A surface crowded with both positive and negative charges poses an awkward chemical problem: a binder must replace the water around polar groups without bringing like charges together. The site considered here, on a universal stress protein, mixes lysine, arginine and glutamate with a few nonpolar side chains across helices, strands and loops.

Target sequence: MYKQILVPVDLNEKGFADKAVELAVWHAKQSNAELHLLNVLPGIHMSMVSSYFPKDAAKKMKEDVSIQLNEFAAKFVDEEVVYKVHVSEGKPYVTILDYAERLGADLIVMPSHKRSKIDKVMLGSVASKVVENSPINVMVVKPQG

Starting antibody Fv: VH: EVKLVESEGGLVQPGSSMKFSCTASGFTFSKYGMAWVRQVPGKGLEWVANITKNGKYKDYLDSLKSRFIISRDNAKNILYLQMSSLKSEDTATYYCARLNDKQEPAYWGQGTTLTVSS VL: DIVMTQSQKFMSTSVGDRVSVTCKASQNIESYLAWYQQKPGQSPKALIYSATKRISGVPDRFTGSGSGTDFTLTINNVQSEDLAYFCQQSFVPPYTFGGGTKLEIK

Co-folded model of the target and the binder:
Amino acid sequence: MYKQILVPVDLNEKGFADKAVELAVWHAKQSNAELHLLNVLPGIHMSMVSSYFPKDAAKKMKEDVSIQLNEFAAKFVDEEVVYKVHVSEGKPYVTILDYAERLGADLIVMPSHKRSKIDKVMLGSVASKVVENSPINVMVVKPQG
Amino acid sequence: EVKLVESEGGLVQPGSSMKFSCTASGFTFSKYGMAWVRQVPGKGLEWVANITKNGKYKDYLDSLKSRFIISRDNAKNILYLQMSSLKSEDTATYYCARLNDKQEPAYWGQGTTLTVSS
Amino acid sequence: DIVMTQSQKFMSTSVGDRVSVTCKASQNIESYLAWYQQKPGQSPKALIYSATKRISGVPDRFTGSGSGTDFTLTINNVQSEDLAYFCQQSFVPPYTFGGGTKLEIK
Repeated sequence: MYKQILVPVDLNEKGFADKAVELAVWHAKQSNAELHLLNVLPGIHMSMVSSYFPKDAAKKMKEDVSIQLNEFAAKFVDEEVVYKVHVSEGKPYVTILDYAERLGADLIVMPSHKRSKIDKVMLGSVASKVVENSPINVMVVKPQG
Repeated sequence: EVKLVESEGGLVQPGSSMKFSCTASGFTFSKYGMAWVRQVPGKGLEWVANITKNGKYKDYLDSLKSRFIISRDNAKNILYLQMSSLKSEDTATYYCARLNDKQEPAYWGQGTTLTVSS
Repeated sequence: DIVMTQSQKFMSTSVGDRVSVTCKASQNIESYLAWYQQKPGQSPKALIYSATKRISGVPDRFTGSGSGTDFTLTINNVQSEDLAYFCQQSFVPPYTFGGGTKLEIK
């Protein structure tokens, strides 16, 4: 039985994120757990933006992504499930593990990013590093049809 | 008009049990999460417990978890707080509150005072 | 537990002034912060949610700002009432409150 479930969401790959979120919502309902949706932004790109544009440009981008993440959650998270959204800058697997610790998460549910059939990597580098370094259970969700 | 009315408080001895009710009106009760928050005279506010709109998810301040039970009756529009093994540090004004989507108290009742004294 | 610190327990001000009440979180809580007003002998009333958004019906003289660890409630055109203000984080349980800031109106 889980209490706090963390789900990293990549809004650019909606098809893969949908299945992981769907299973996380199911587990949240079974365990009466709170669901946390996290999007990680690349910090280097935002730093470069701020050096050339008004100093609030990075803040505006974060706000825009937060709106998109809330819209995504409204579509895919059942109304009875308590959820929160998070947008953070940084290295994906480090940020995911940081949030898991800060939120007191006891489950991470994330997609395995499927590479091309020529590529030997079945598990994306982010998911692999989260599984290797996580002190809590990690559910890696395959994008199967 | 959103209205939350807590039941009458009281003076009880340590080790006693007590149950507060909070009657809701002016909104569709079953569409909102609810909470209890308490305030010790001259001190700050302390979150006690939250309950989801359907009553299935409950969360408590850890120190109160073994002695306090939050519940709701959506047919009667009533929120409850069952308190057992009461201690002097439980002396406070207890507020019923309606939560927003972020688990924050958005509307508060008038409060009801519990005094635990030997 | 996340500690919410309101370093100013009392603030002296006058009717019509602009006042800033501050709240500091012991860790990054993003924008999961609410502000409450409490008059003597009354229950708290919600003013601001999500750090910056006013509750419906709250006058626009109340403005929330900040994110992360440092938050401010700005009160324009202070009224002649003896009021206290509290912050609360909603990032993770326990949902802790600040100790409060009381305005003393001259």

Every structure here is predicted, and every verdict on binding is computed from those structures rather than measured. The prefixes H: and L: mark the antibody's heavy and light chains, each numbered sequentially, and target residues carry no prefix.

Initially, the heavy chain meets the target's loops at Asn32, Glu79 and Val82, while the light chain covers strand residues Lys84 to His86 and helical residues Tyr99, Arg102 and Leu103. Each round modifies the current lead, and its substitutions are kept only if predicted binding improves.

In round 1, introducing H:T52L, L:Y32S, L:S90W and L:P93Q greatly decreases predicted affinity. H:Leu52 gains packing against Glu80, Val81 and Val82, and L:Gln93 reaches Glu34. Serine, however, reproduces neither the packing of L:Tyr32 against Lys84 nor its hydrogen bond to the Val85 backbone, and L:Glu30 loses His86. These strand contacts may matter more than the additions.

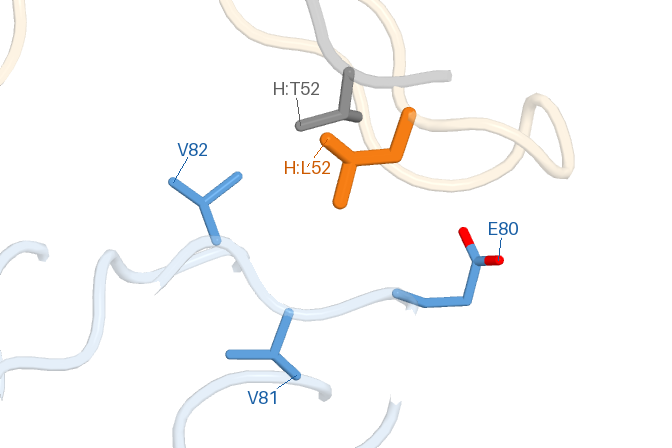
H:T52L beside Glu80, Val81 and Val82, with the old side chain gray, the new one orange and target residues blue. Each close-up shows one of several predicted models, with close polar atoms joined by dashes; the text counts only contacts that most of the models share.

Under L:Y32R and L:F91Y in round 2, modelled binding is far worse, and no reliable complex emerges. In the current lead, L:Phe91 rests against His86, Tyr99 and Leu103. A hydroxyl may fit poorly there, or L:Arg32 may be repelled by Lys84.

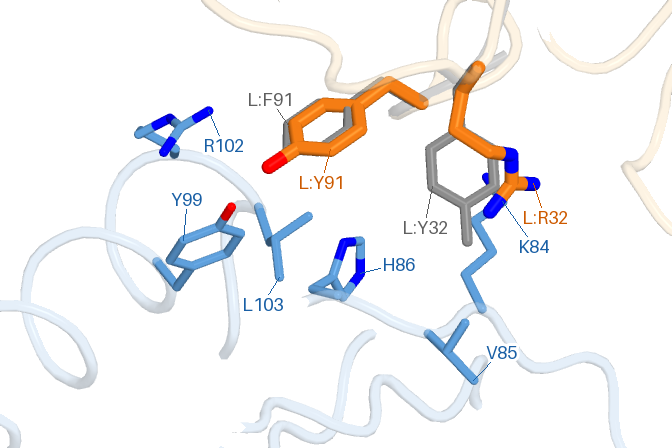
L:F91Y and L:Y32R superimposed on the current lead's pose, near Lys84, His86 and Tyr99.

The L:Q27W and L:Y95R substitutions of round 3 seem to hurt predicted binding badly. L:Gln27 only grazes Arg102, whereas L:Tyr95 hydrogen-bonds to Lys84. The variant's placement is uncertain, but exchanging a lysine's partner for another positive charge is a plausible liability.

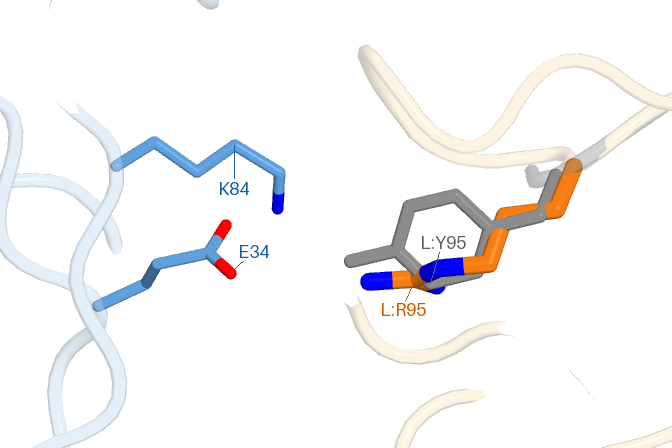
L:Y95R with Glu34 and Lys84.

In round 4, introducing H:T52P and L:Y32W sharply lowers computed affinity, leaving no dependable structure to interpret. Tryptophan is aromatic but lacks the hydroxyl that tyrosine can offer Val85, while proline may strain the heavy-chain loop near Val82.

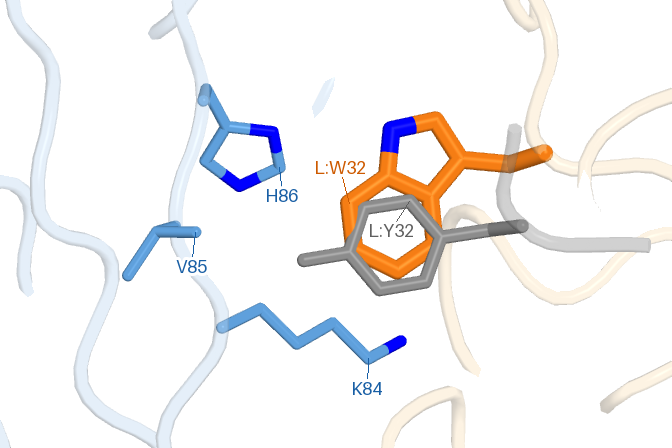
L:Y32W alongside Lys84, Val85 and His86.

Under H:T52S and H:Y57Q in round 5, predicted binding is better, and this variant becomes the current lead. Serine skims Val82 as threonine does, and glutamine takes over tyrosine's packing on Asn32. Nearby, H:Lys53 gains packing against Glu79 and H:Lys56 against Asn32, suggesting that smaller side chains let the loop settle. H:Asp59, however, now approaches the similarly charged Glu34.

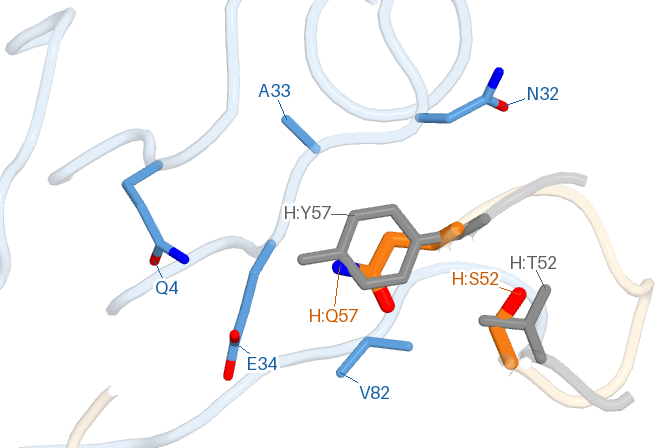
H:Y57Q and H:T52S with Asn32, Glu34 and Val82.

Round 6 pairs H:Q57V with L:Y32R, which seems to hurt modelled binding severely. No trustworthy arrangement results. Valine may be too short to reach Asn32, and arginine again puts a positive charge where tyrosine lies against Lys84 and His86.

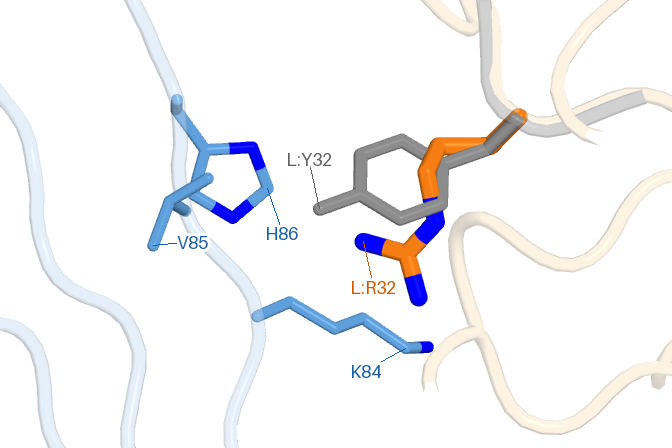
L:Y32R overlaid on the current lead's pose, beside Lys84, Val85 and His86.

Introducing H:Q57R, H:K58I, L:E30D and L:V92G in round 7 greatly reduces expected affinity. H:Arg57 trades Asn32 for the Lys3 backbone, and H:Ile58 makes no lasting contact. The shorter L:Asp30 keeps Tyr99 and forms a salt bridge with Arg102 but loses His86, while glycine gives up valine's packing on Leu103. The salt bridge apparently cannot repay these losses.

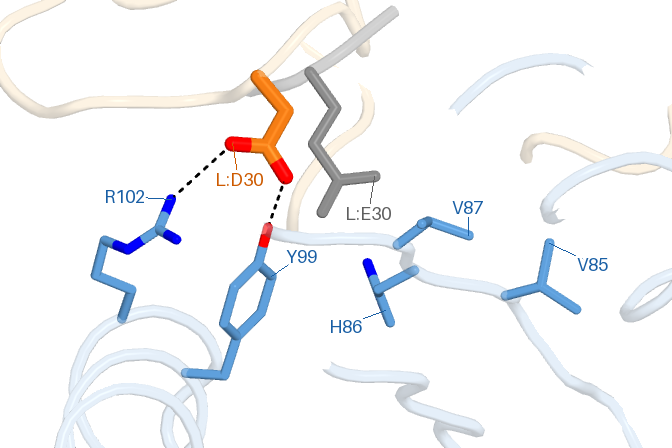
L:E30D among His86, Tyr99 and Arg102.

Under H:S52H, L:N28S, L:Y32L and L:P93E in round 8, computed binding is much worse. H:His52 hydrogen-bonds to the Glu79 and Glu80 backbones, and L:Ser28 adds a bond to Arg102. Yet L:Leu32 loses tyrosine's hold on Lys84 and Val85, and L:Glu93 brings negative charge beside Glu34. Either cost could outweigh the gains.

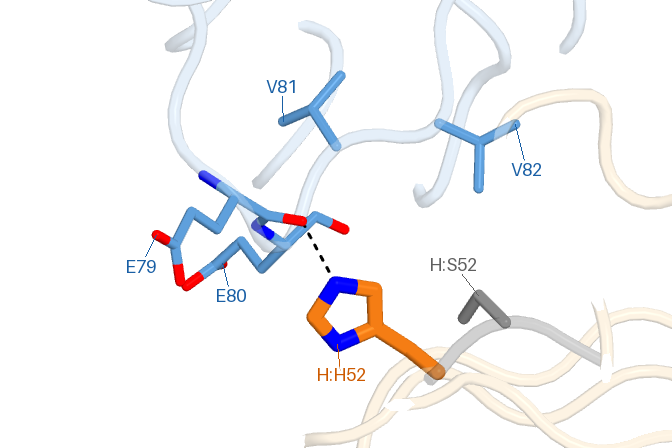
H:S52H next to Glu79 and Glu80.

In round 9, the H:K53D, L:I29Q, L:Y32T and L:Y95D substitutions seem very damaging to predicted binding. With no credible complex, only the old contacts offer clues. H:Lys53 touches Glu79 and Glu80, and L:Tyr95 bonds to Glu34 and Lys84, so both aspartates would face acids. The L:Tyr32 ring is also lost.

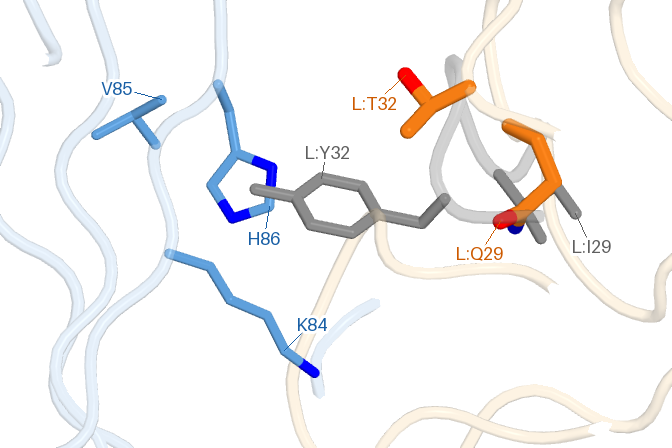
L:Y32T and L:I29Q placed on the current lead's pose, with Lys84, Val85 and His86.

Introducing H:Q57R, H:Q103R, L:E30D and L:V92T in round 10 steeply decreases modelled affinity and leaves the binding geometry unresolved. H:Gln103 lies against Val82 and Lys84, where arginine risks repulsion. Shortening L:Glu30 or putting a polar threonine against Leu103 could also contribute.

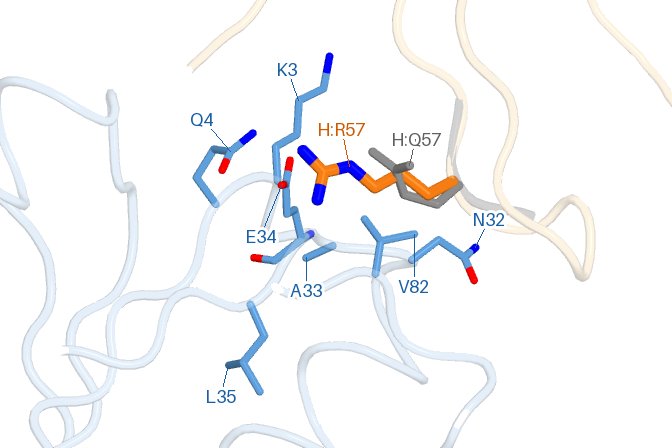
H:Q57R superimposed on the current lead's pose, near Lys3, Asn32 and Glu34.

Under H:K102D and L:F91E in round 11, expected binding is far worse. H:Asp102, like the lysine it replaces, hardly reaches Lys84. L:Glu91 forms a salt bridge with Arg102 but loses phenylalanine's contact with Tyr99, and L:Tyr95 releases Lys84. This partly nonpolar patch probably suits a ring better than a carboxylate, which is costly to strip of water.

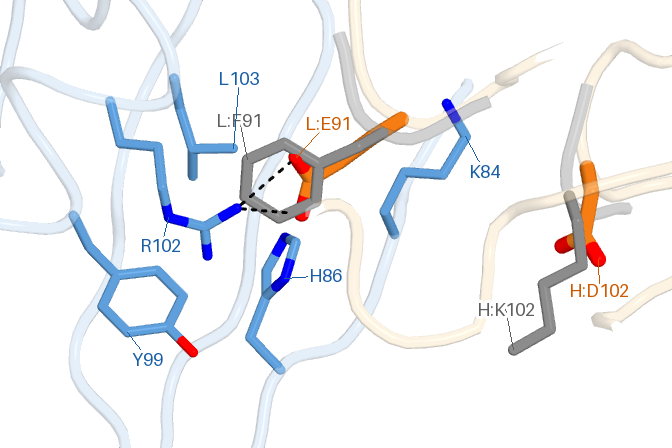
L:F91E and H:K102D with Lys84, Tyr99 and Arg102.

The round 12 substitutions, H:K56E, H:D59L, L:E30Q and L:F91Y, seem to hurt computed binding greatly. Leucine removes the negative charge near Glu34, but both light-chain residues that share His86 and Tyr99 change too. The model cannot place this variant reliably, so the cause remains open.

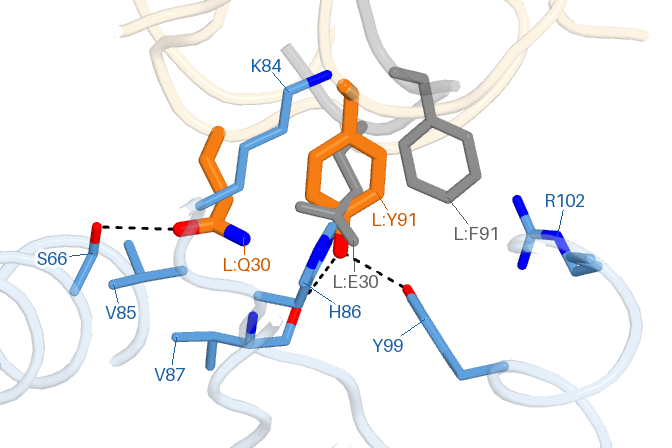
L:F91Y and L:E30Q beside His86, Tyr99 and Arg102.

In round 13, introducing L:E30F and L:P93S sharply decreases predicted affinity, with no convincing complex. L:Pro93 only brushes Gln4, whereas L:Glu30 makes hydrogen bonds to His86 and Tyr99 that a phenylalanine side chain cannot supply. Their loss is the likelier explanation.

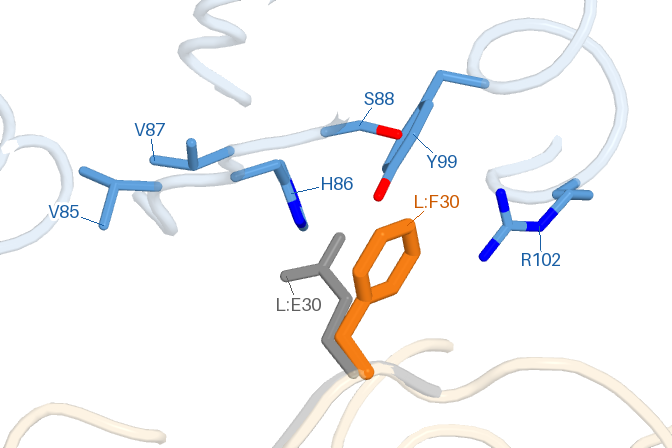
L:E30F overlaid on the current lead's pose, with His86 and Tyr99.

Under H:N54K and L:V92M in round 14, modelled binding is essentially unaffected, so neither is kept. Methionine meets Leu103 as valine does. H:Lys54 turns a marginal contact with Glu80 into packing and a backbone hydrogen bond, and two neighbours also bond to Glu80, but H:Lys56 loses its packing on Asn32. Gains and losses may cancel.

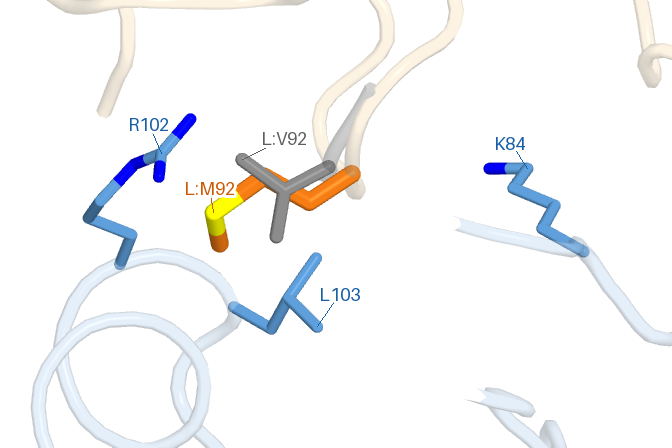
L:V92M near Lys84, Arg102 and Leu103.

In round 15, the H:D59S, H:K102N, L:I55Q and L:P93S substitutions seem to help predicted binding, and all four enter the current lead. H:Ser59 removes the like-charge pairing with Glu34, while L:Ser93 hydrogen-bonds to Glu34 and Gln4, where proline offers little. H:Asn102 gains a backbone hydrogen bond to Lys84, although L:Phe91 and L:Tyr95 lose their bonds to that residue. L:Gln55 has no persistent target contact. A better polar match around Glu34 is a reasonable explanation, but no single substitution can claim the gain.

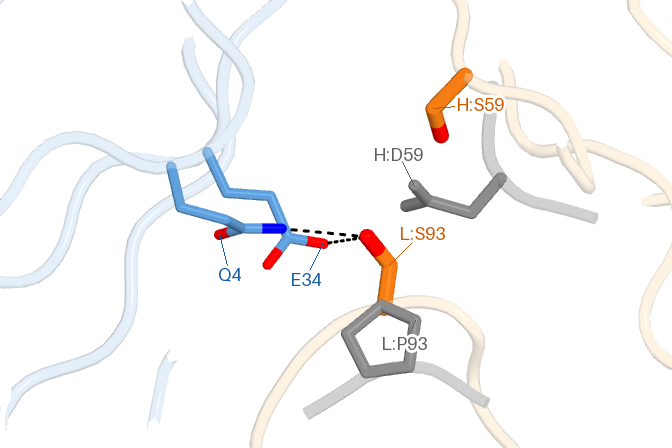
L:P93S and H:D59S with Gln4 and Glu34.

Introducing L:Q27E and L:F91W in round 16 greatly lowers expected affinity. Tryptophan keeps phenylalanine's packing partners and adds hydrogen bonds, but L:Glu27 loses glutamine's packing and hydrogen bond at Arg102. Heavy-chain contacts with Lys3, Glu80 and Lys84 also disappear. The larger ring may shift the antibody, though its effect cannot be separated from that of the glutamate.

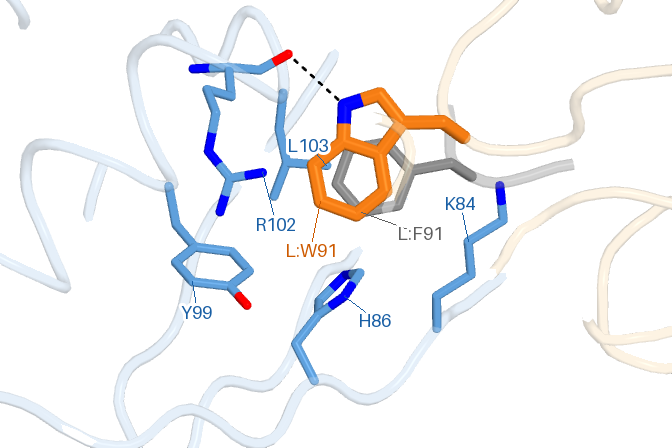
L:F91W among His86, Tyr99, Arg102 and Leu103.

The best design overall comes from round 15 and carries H:T52S, H:Y57Q, H:D59S, H:K102N, L:I55Q and L:P93S. Its interface is modelled with confidence, and its predicted binding is far better than that of the starting antibody.

Final sequence: VH: EVKLVESEGGLVQPGSSMKFSCTASGFTFSKYGMAWVRQVPGKGLEWVANISKNGKQKSYLDSLKSRFIISRDNAKNILYLQMSSLKSEDTATYYCARLNDNQEPAYWGQGTTLTVSS VL: DIVMTQSQKFMSTSVGDRVSVTCKASQNIESYLAWYQQKPGQSPKALIYSATKRQSGVPDRFTGSGSGTDFTLTINNVQSEDLAYFCQQSFVSPYTFGGGTKLEIK

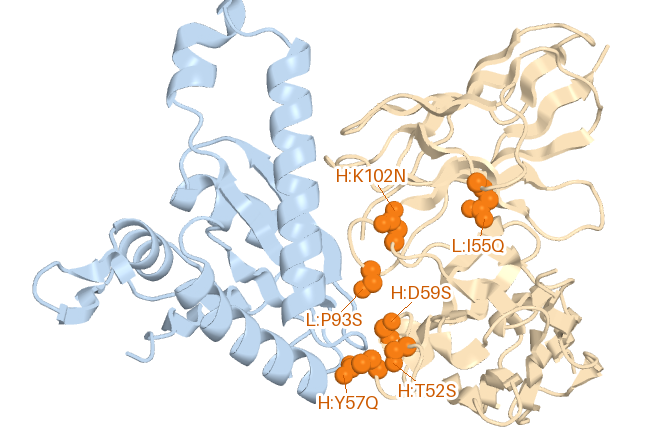
The final complex, with the target pale blue, the binder pale orange and side chains that differ from the start shown as orange spheres.

Against this target, the predictions favor a light-chain core of tyrosine at L:32 for Lys84 and the Val85 backbone, glutamate at L:30 to reach both His86 and Tyr99, and phenylalanine at L:91 against His86, Tyr99, Arg102 and Leu103. Every variant altering one of these fares far worse, although always alongside other substitutions. Valine or methionine at L:92 covers Leu103, while L:Gln27 and L:Asn28 hold Arg102.

Around that core, the predictions prefer neutral polar side chains: serine at L:93 and tyrosine at L:95 to bond with Glu34, serine at H:52 and glutamine at H:57 beside Glu80, and asparagine at H:102 near Lys84. They argue against acids near Glu34, arginines near Lys84, and extra salt bridges or peripheral packing gained at the expense of the core contacts.